The target is the rRNA maturation RNase YbeY from endosymbiont GvMRE of Glomus versiforme.

Target sequence: MAIKLKNKLKKTAQLVEKNANLDQKRNWFLNLILIDEKESQELNKQYRQKNYPADVLTFPFAYLYHENIDNCEDLGDIFVCYPLVKNHIQEFQTSFDEEICLIFTHGMLHLLGYNHQKEDEKKIMFDLQDKTLAKINWEYS

Starting minibinder sequence: MSVLKIVKKFRKFFKKLKKKYKKKGLKLPAAVINIGNLEAYAFNMTPEQEKDFKEFVEKVKKE

In silico complex, binder last:
């Protein structure tokens, strides 16, 4: 994993924390898990009853593990099907880092309770995504 | 080993890590886990926490 992607993911998480007005004194934890198409399809089948891979699957911690989070701001897991993300890069001429950070931002906002089912909710969520991604240096190197 | 079993192992480890270092007031990180090659790293770890994490990842690889 390139050092530059690690730094961009760290910056993305910090910006989401700031922009979503999370209490910065609290500890937050999540997993970003890179999986293949078979693994994505298995998860999508088990939890959403769909027989195809998804590019991203998000699971809030309380939903998946049925645990009270003891002194913990455990947000949950974000599963990313990296082969599907790579296909989008070729189609839309974006970078892998850009797509991963977009998906990570989107997934993190879902773990925080944002959604896009209603138009006003959609605007709020996508404005936060745009604000976060605008502050990331996408320099190609 | 299945994706969920691997993820559960990582979550148990992070629970232990949080308890071990809770008094230090450390902000626990996001973890990035590549399941295909069991490559993993986490943000905002102290050198002590990184040592514990690397040992754990190597243990998972041997299983």
């Amino acid at each position: 994993m390139a050092i530059k992607l690690k730094n961009k993911l760290k910056k993305t998480a910090q910006l989401v924390e700031k922009n979503a007005n999370l209490d910065q004194k609290r500890n937050w934890f999540l997993n970003l898990i890179l999986i293949d198409e078979k693994e994505s399809q298995e998860l999508n089948k088990q939890y959403r009853q769909k027989n195809y891979p998804a590019d991203v699957l998000t699971f809030p911690f309380a939903y998946l593990y049925h645990e009270n989070i003891d002194n913990c701001e455990d947000l949950g897991d974000i599963f990313v099907c990296y082969p599907l993300v790579k296909n989008h890069i070729q189609e839309f001429q974006t970078s892998f880092d850009e797509e991963i950070c977009l998906i990570f931002t989107h997934g993190m906002l879902h773990l925080l309770g944002y959604n896009h089912q209603k138009e006003d909710e959609k605007k709020i969520m996508f404005d936060l995504q745009d604000k976060t991604l605008a502050k990331i240096n996408w320099e190609y190197s | 080993m299945s994706v969920l079993k691997i993820v559960k192992k990582f979550r148990k480890f992070f629970k232990k890590l949080k308890k071990k270092y809770k008094k230090k007031g450390l902000k626990l990180p996001a973890a990035v886990i590549n399941i295909g090659n069991l490559e993993a790293y986490a943000f905002n770890m102290t050198p002590e926490q990184e040592k514990d994490f690397k040992e754990f990842v190597e243990k998972v690889k041997k299983e």

All structures and outcomes here are computed predictions, and none has been checked by experiment.

## Mutant 1: K27P and E39D

The binder's loop residue Lys27 forms a salt bridge with target Glu17, while its Glu39, in the second strand, grazes target Met1. What happens with proline and aspartate in their places?

The pair is predicted to weaken binding, so the starting sequence remains the working design. Pro27 only brushes target Asn27, and Asp39 stays marginal. Losing the salt bridge may contribute, though the substitutions cannot be separated.

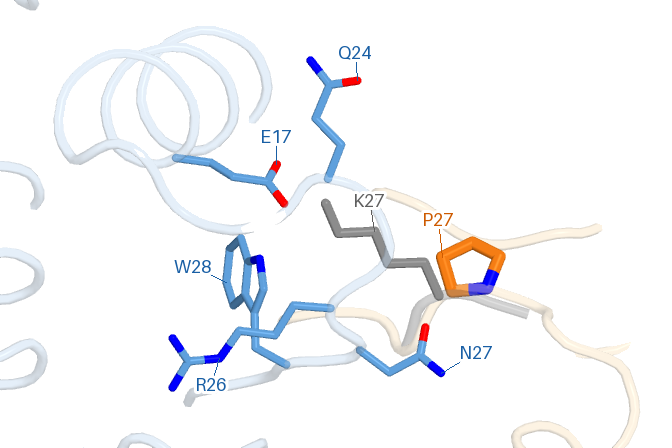
K27P near target Glu17 and Asn27, with the old side chain in gray, the new one in orange and target residues in blue. Dashes in these pictures mark polar contacts in a single prediction; the discussion ignores those that don't recur across predictions.

## Mutant 2: R11E and I35L

Arg11, in the binder's first helix, forms salt bridges with target Asp74 and Asp77, lies against Phe61 and Tyr65, and hydrogen-bonds to the Gly76 backbone. Binder Ile35, in a loop, rests on target Ile33 and Ile35. How do R11E and I35L fare?

The modelled interaction gets much weaker, and both are dropped. No reliable pose emerges, so the new contacts are unknown. Charge reversal is the likelier cause, since glutamate would face two aspartates.

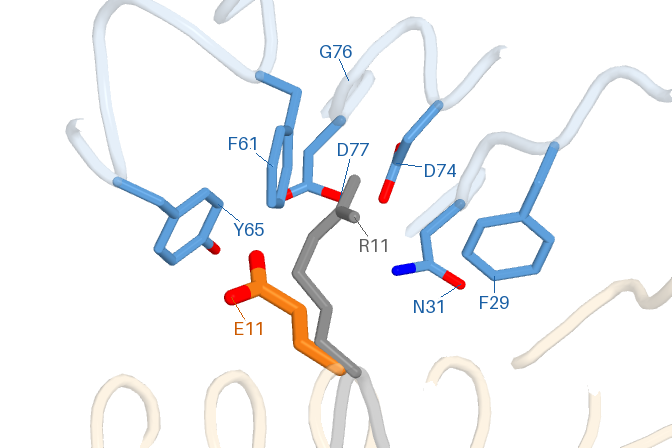
R11E overlaid on the working design's pose, near target Phe61, Asp74 and Asp77.

## Mutant 3: V3L and I35V

Binder Val3, in the first helix, touches target Ile35, Glu39 and Phe79, and binder Ile35 covers the target's nearby isoleucines. What if the first grows and the second shrinks?

Predicted affinity is about the same, and the working design stands. Leu3 trades target Glu39 for Leu43. Val35 loses its side-chain packing but retains a backbone hydrogen bond to target Leu34. Either both positions are tolerant or their effects cancel.

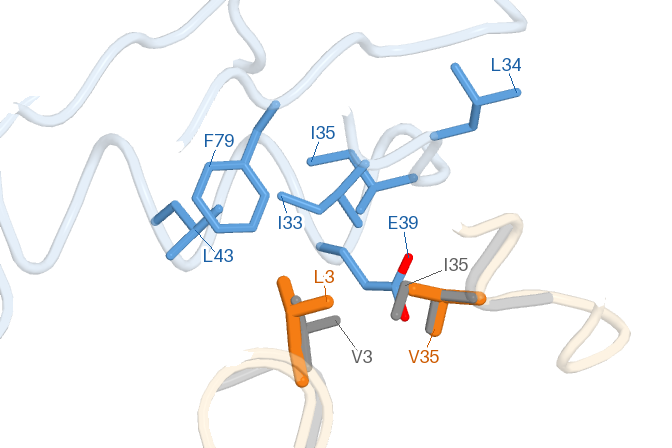
V3L and I35V among target Ile33, Ile35, Leu43 and Phe79.

## Mutant 4: R11Q and F14Y

Binder Arg11 pairs with the target's aspartates, and Phe14, a helical turn away, leans on target Phe29. What follows from a neutral amide at one site and an added hydroxyl at the other?

This mutant is expected to reduce affinity and is set aside. Gln11 still touches target Phe61 and hydrogen-bonds to Asp77, but forms no salt bridges. Tyr14 adds a hydrogen bond to target Asn31. Together with R11E, this suggests that position 11 needs its positive charge.

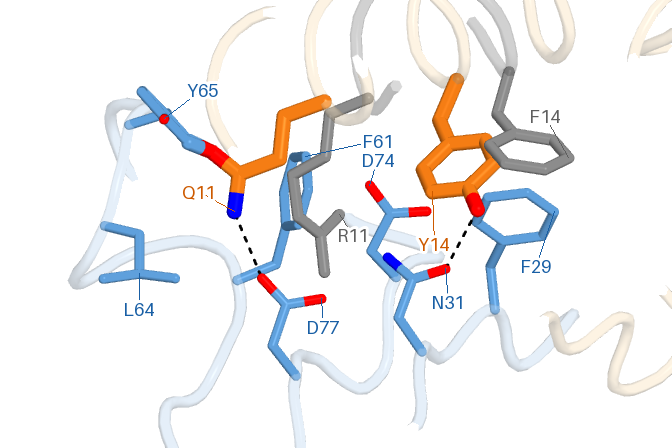
R11Q and F14Y beside target Phe29, Asn31, Asp74 and Asp77.

## Mutant 5: K18E and I33A

The binder's helical Lys18 skims target Asn71 and Glu73. Its Ile33, in the first strand, contacts target Asn31 and Ile33 and makes backbone hydrogen bonds to Leu32 and Leu34. What do K18E and I33A do?

They are predicted to weaken binding and are not kept. The pose is too uncertain to read contacts from. Alanine could leave a gap beside the paired strands, and glutamate could repel an acidic target loop.

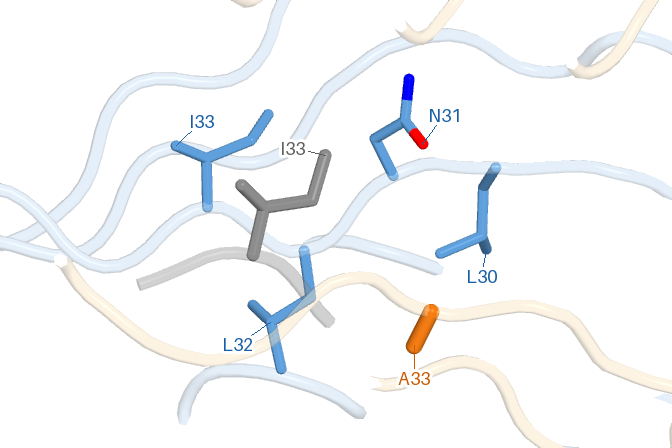
I33A overlaid on the working design's pose, opposite target Asn31, Leu32 and Ile33.

## Mutant 6: P29N and I35P

Pro29, in the binder's first strand, lightly touches target Trp28, Phe29 and Leu30. Binder Ile35 has its hydrophobic contacts and its backbone bond to target Leu34. What is the effect of removing one proline and introducing another?

The modelled interaction gets stronger, and this becomes the working design. Asn29 forms a backbone hydrogen bond with target Leu30, plausibly extending the strand pairing now that the proline ring is gone. Pro35 gives up the Leu34 bond but still touches target Ile33, and may stiffen its loop. Neither substitution can be credited alone.

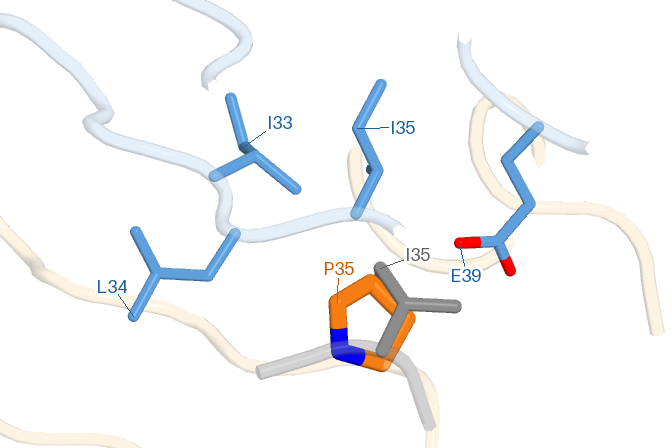
I35P next to target Ile33, Leu34 and Ile35.

## Mutant 7: F43T

Phe43, in the binder's second strand, lies across Lys6, Leu9 and Lys10 of a target helix. How does a small polar residue compare?

Binding is predicted to be essentially unchanged, so Phe43 stays. Thr43 touches only target Lys10, while binder Ala30 gains contact with target Phe104. The ring seems dispensable, perhaps because small adjustments elsewhere compensate.

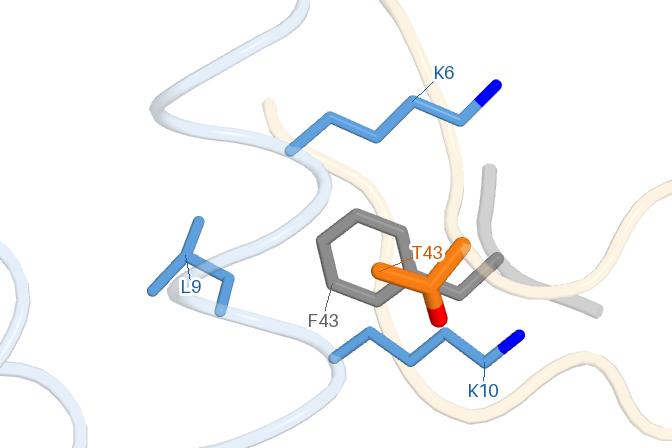
F43T against target Lys6, Leu9 and Lys10.

## Mutant 8: L4S

Leu4, near the start of the binder's first helix, sits against target Leu43. What does serine do here?

L4S is expected to reduce affinity, and leucine is retained. Ser4 makes no lasting contact with the target, probably because it is too short and polar for this hydrophobic surface.

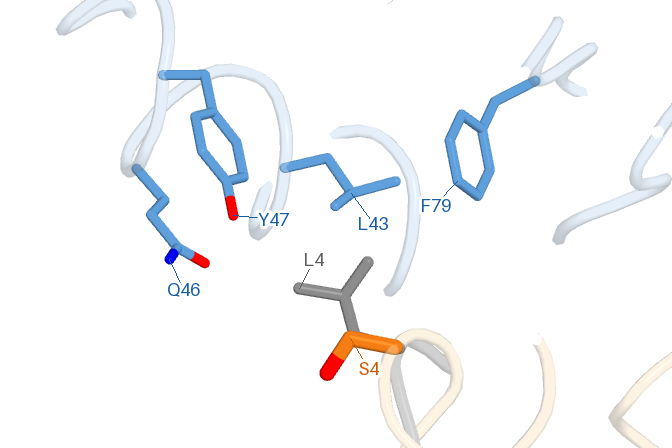
L4S facing target Leu43, Tyr47 and Phe79.

## Mutant 9: Y41L and N44D

Tyr41, in the binder's second strand, contacts target Met1 and Lys6. The binder's loop residue Asn44 just reaches target Lys10 and Gln14. How does the design respond to leucine and aspartate?

The modelled interaction weakens, and neither is adopted. Leu41 keeps only the Lys6 contact, and binder Arg11 loses touch with target Phe61. Asp44 does form a salt bridge with target Lys10, but an exposed ion pair may gain little, since water already solvates both charges well.

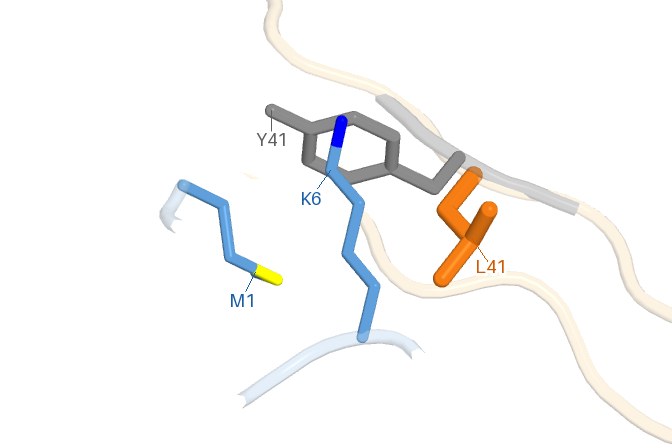
Y41L beside target Met1 and Lys6.

## Mutant 10: A30V

Ala30, in the binder's first strand, touches target Leu30. What difference does a larger, branched side chain make?

A30V is predicted to strengthen binding and joins the working design. Val30 keeps the Leu30 contact and also reaches target Trp28 and Phe104. It probably fills hydrophobic space that alanine leaves open, and its branching suits a strand.

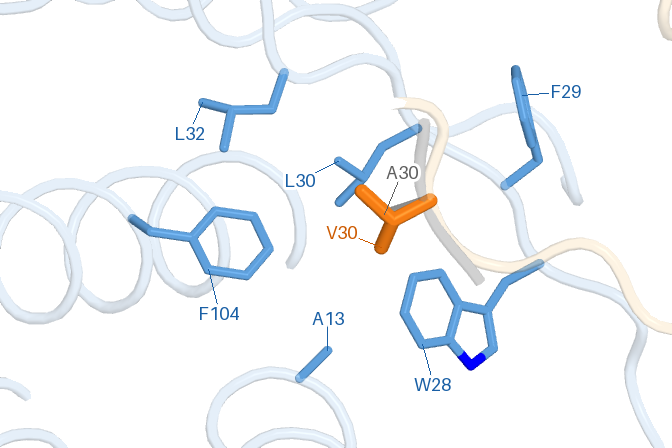
A30V among target Trp28, Leu30 and Phe104.

## Mutant 11: L4A and N34D

Binder Leu4 now contacts target Leu43, Tyr47, Leu64 and Phe79, while Asn34, in the binder's first strand, grazes target Leu34. What comes of L4A and N34D?

Expected affinity falls, and the mutant is discarded. Asp34 settles against target Leu34, but Ala4 loses steady contact with the target. The parallel with L4S suggests that position 4 needs bulk as well as hydrophobicity, although the aspartate may share responsibility.

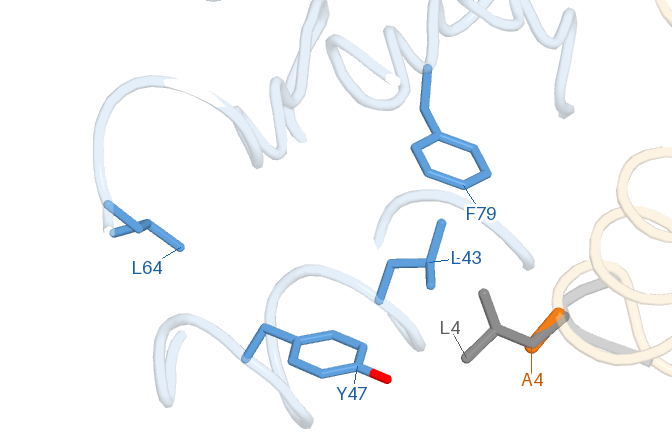
L4A facing target Leu43, Tyr47, Leu64 and Phe79.

## Mutant 12: K15F and K18R

In the binder's first helix, Lys15 forms a salt bridge with target Glu67, and Lys18 brushes target Asn27, Phe29 and Glu73. What if they become phenylalanine and arginine?

The modelled interaction holds about level, and both lysines stay. Phe15 finds no stable partner, while Arg18 lies against target Cys72. The Glu67 salt bridge appears to matter little, unless the arginine offsets its loss.

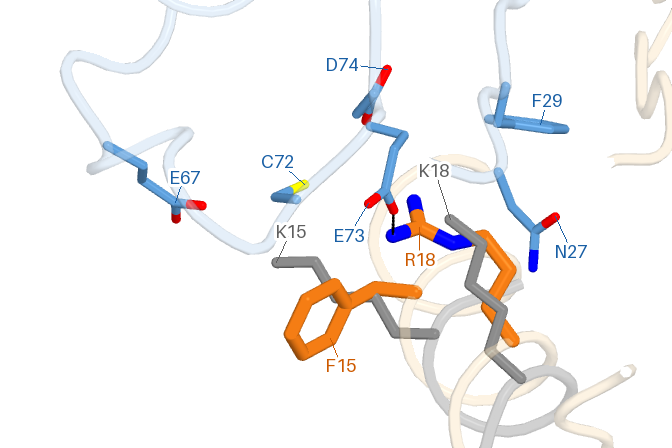
K15F and K18R near target Glu67, Cys72 and Glu73.

## Mutant 13: I33M

Binder Ile33 rests on target Asn31 and pairs through its backbone with Leu32 and Leu34. How does a longer, unbranched side chain perform?

Methionine is predicted to weaken binding and is not carried forward. Met33 preserves those contacts and even adds target Ile33, so the contacts do not explain the result. Isoleucine's greater rigidity and preference for strands may be what counts.

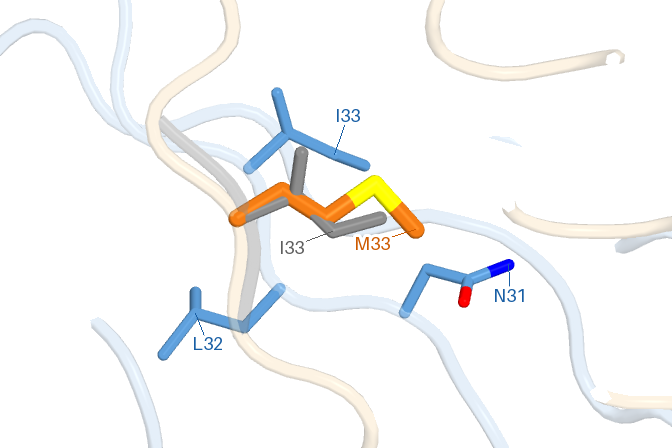
I33M opposite target Asn31, Leu32 and Ile33.

## Mutant 14: I33V and F43Q

Binder Ile33 again lies on target Asn31, and binder Phe43 touches target Leu9 and Lys10. What happens with valine and glutamine?

The pair is expected to reduce affinity sharply, leaving the working design as it is. Val33 keeps its backbone bonds but loses Asn31, and Gln43 touches only Lys10. Since threonine is tolerated at 43, suspicion falls on position 33, which may need isoleucine's length as well as its branching. Glutamine is not tested alone, however.

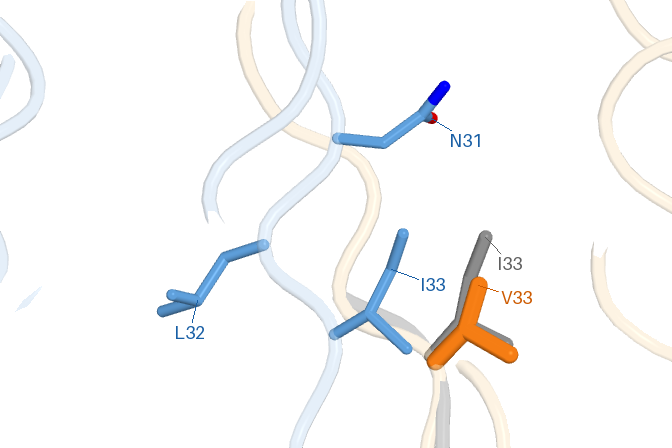
I33V opposite target Asn31, Leu32 and Ile33.

## Mutant 15: Y41L

Binder Tyr41 still contacts target Met1 and Lys6. What does leucine do on its own?

Predicted binding hardly changes, and tyrosine remains. Leu41 keeps both contacts, so a nonaromatic hydrophobic side chain seems sufficient. This points to N44D as the liability in mutant 9, although the working design has since gained Val30.

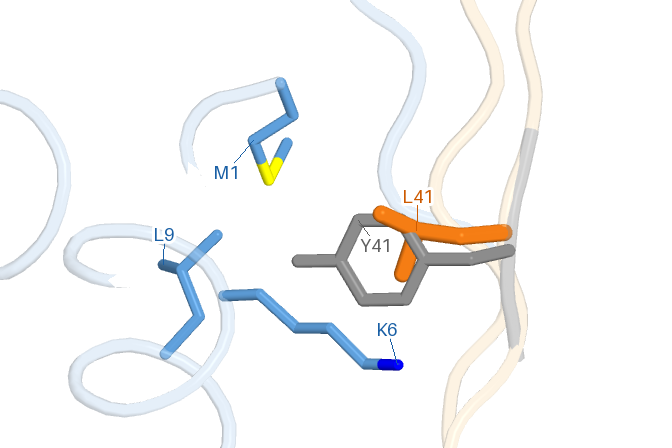
Y41L near target Met1, Lys6 and Leu9.

## Mutant 16: K27T and L28P

In the loop before the binder's first strand, Lys27 now only grazes target Asn27, and Leu28 lies against target Phe29. How do threonine and proline fare?

Together they are expected to enhance affinity, and both enter the working design. Thr27 sits against target Asn27, while Pro28 only brushes Trp28 and Phe29, and binder Leu26 loses its backbone bond to target Asn27. These contacts offer little explanation. Proline may shape the approach to the strand, but its share of the gain is unknown.

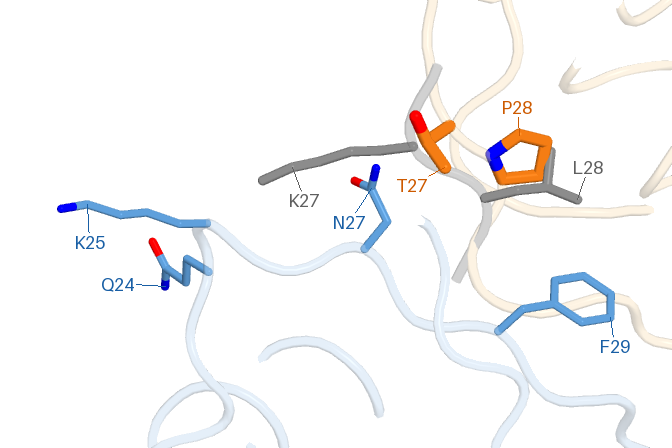
K27T and L28P beside target Asn27 and Phe29.

## The resulting design

Mutant 16 is the best overall. It carries K27T, L28P, P29N, A30V and I35P, has a confidently modelled interface, and is predicted to bind much more strongly than the starting design.

Final sequence: MSVLKIVKKFRKFFKKLKKKYKKKGLTPNVAVINPGNLEAYAFNMTPEQEKDFKEFVEKVKKE

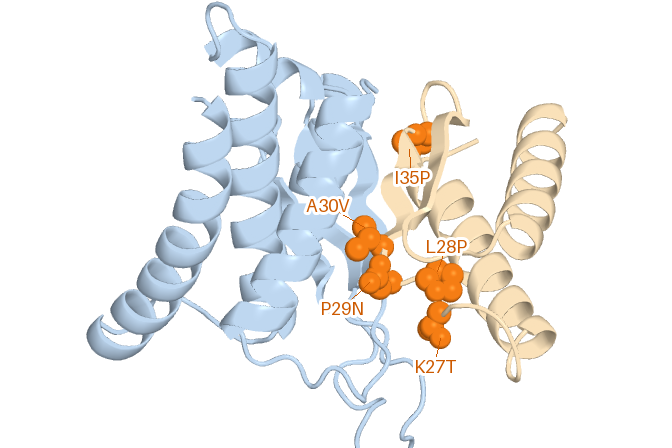
The whole final complex, with the target in pale blue, the binder in pale orange and side chains that differ from the start as orange spheres.

## What this target wants

The predictions favor a binder strand, spanning positions 29 to 33, that pairs with the backbone of target Leu30, Leu32 and Leu34. Valine at binder position 30 reaches the hydrophobic group of target Trp28, Leu30 and Phe104. Isoleucine is preferred at 33, where every mutant tried is predicted to bind more weakly. Around this strand, Thr27 with Pro28 and Asn29 with Pro35 are favored as pairs.

On the binder's helix, the predictions favor a bulky hydrophobic residue such as leucine at 4, facing target Leu43, Tyr47 and Phe79, and arginine at 11, facing target Asp74 and Asp77. Binder positions 15, 41 and 43 appear more forgiving.

The predictions argue against shrinking binder Leu4, replacing Ile33, and neutralizing or reversing the charge of Arg11. Aspartate at 44 also looks unfavorable despite its salt bridge, so an added contact alone is no reason to expect tighter binding.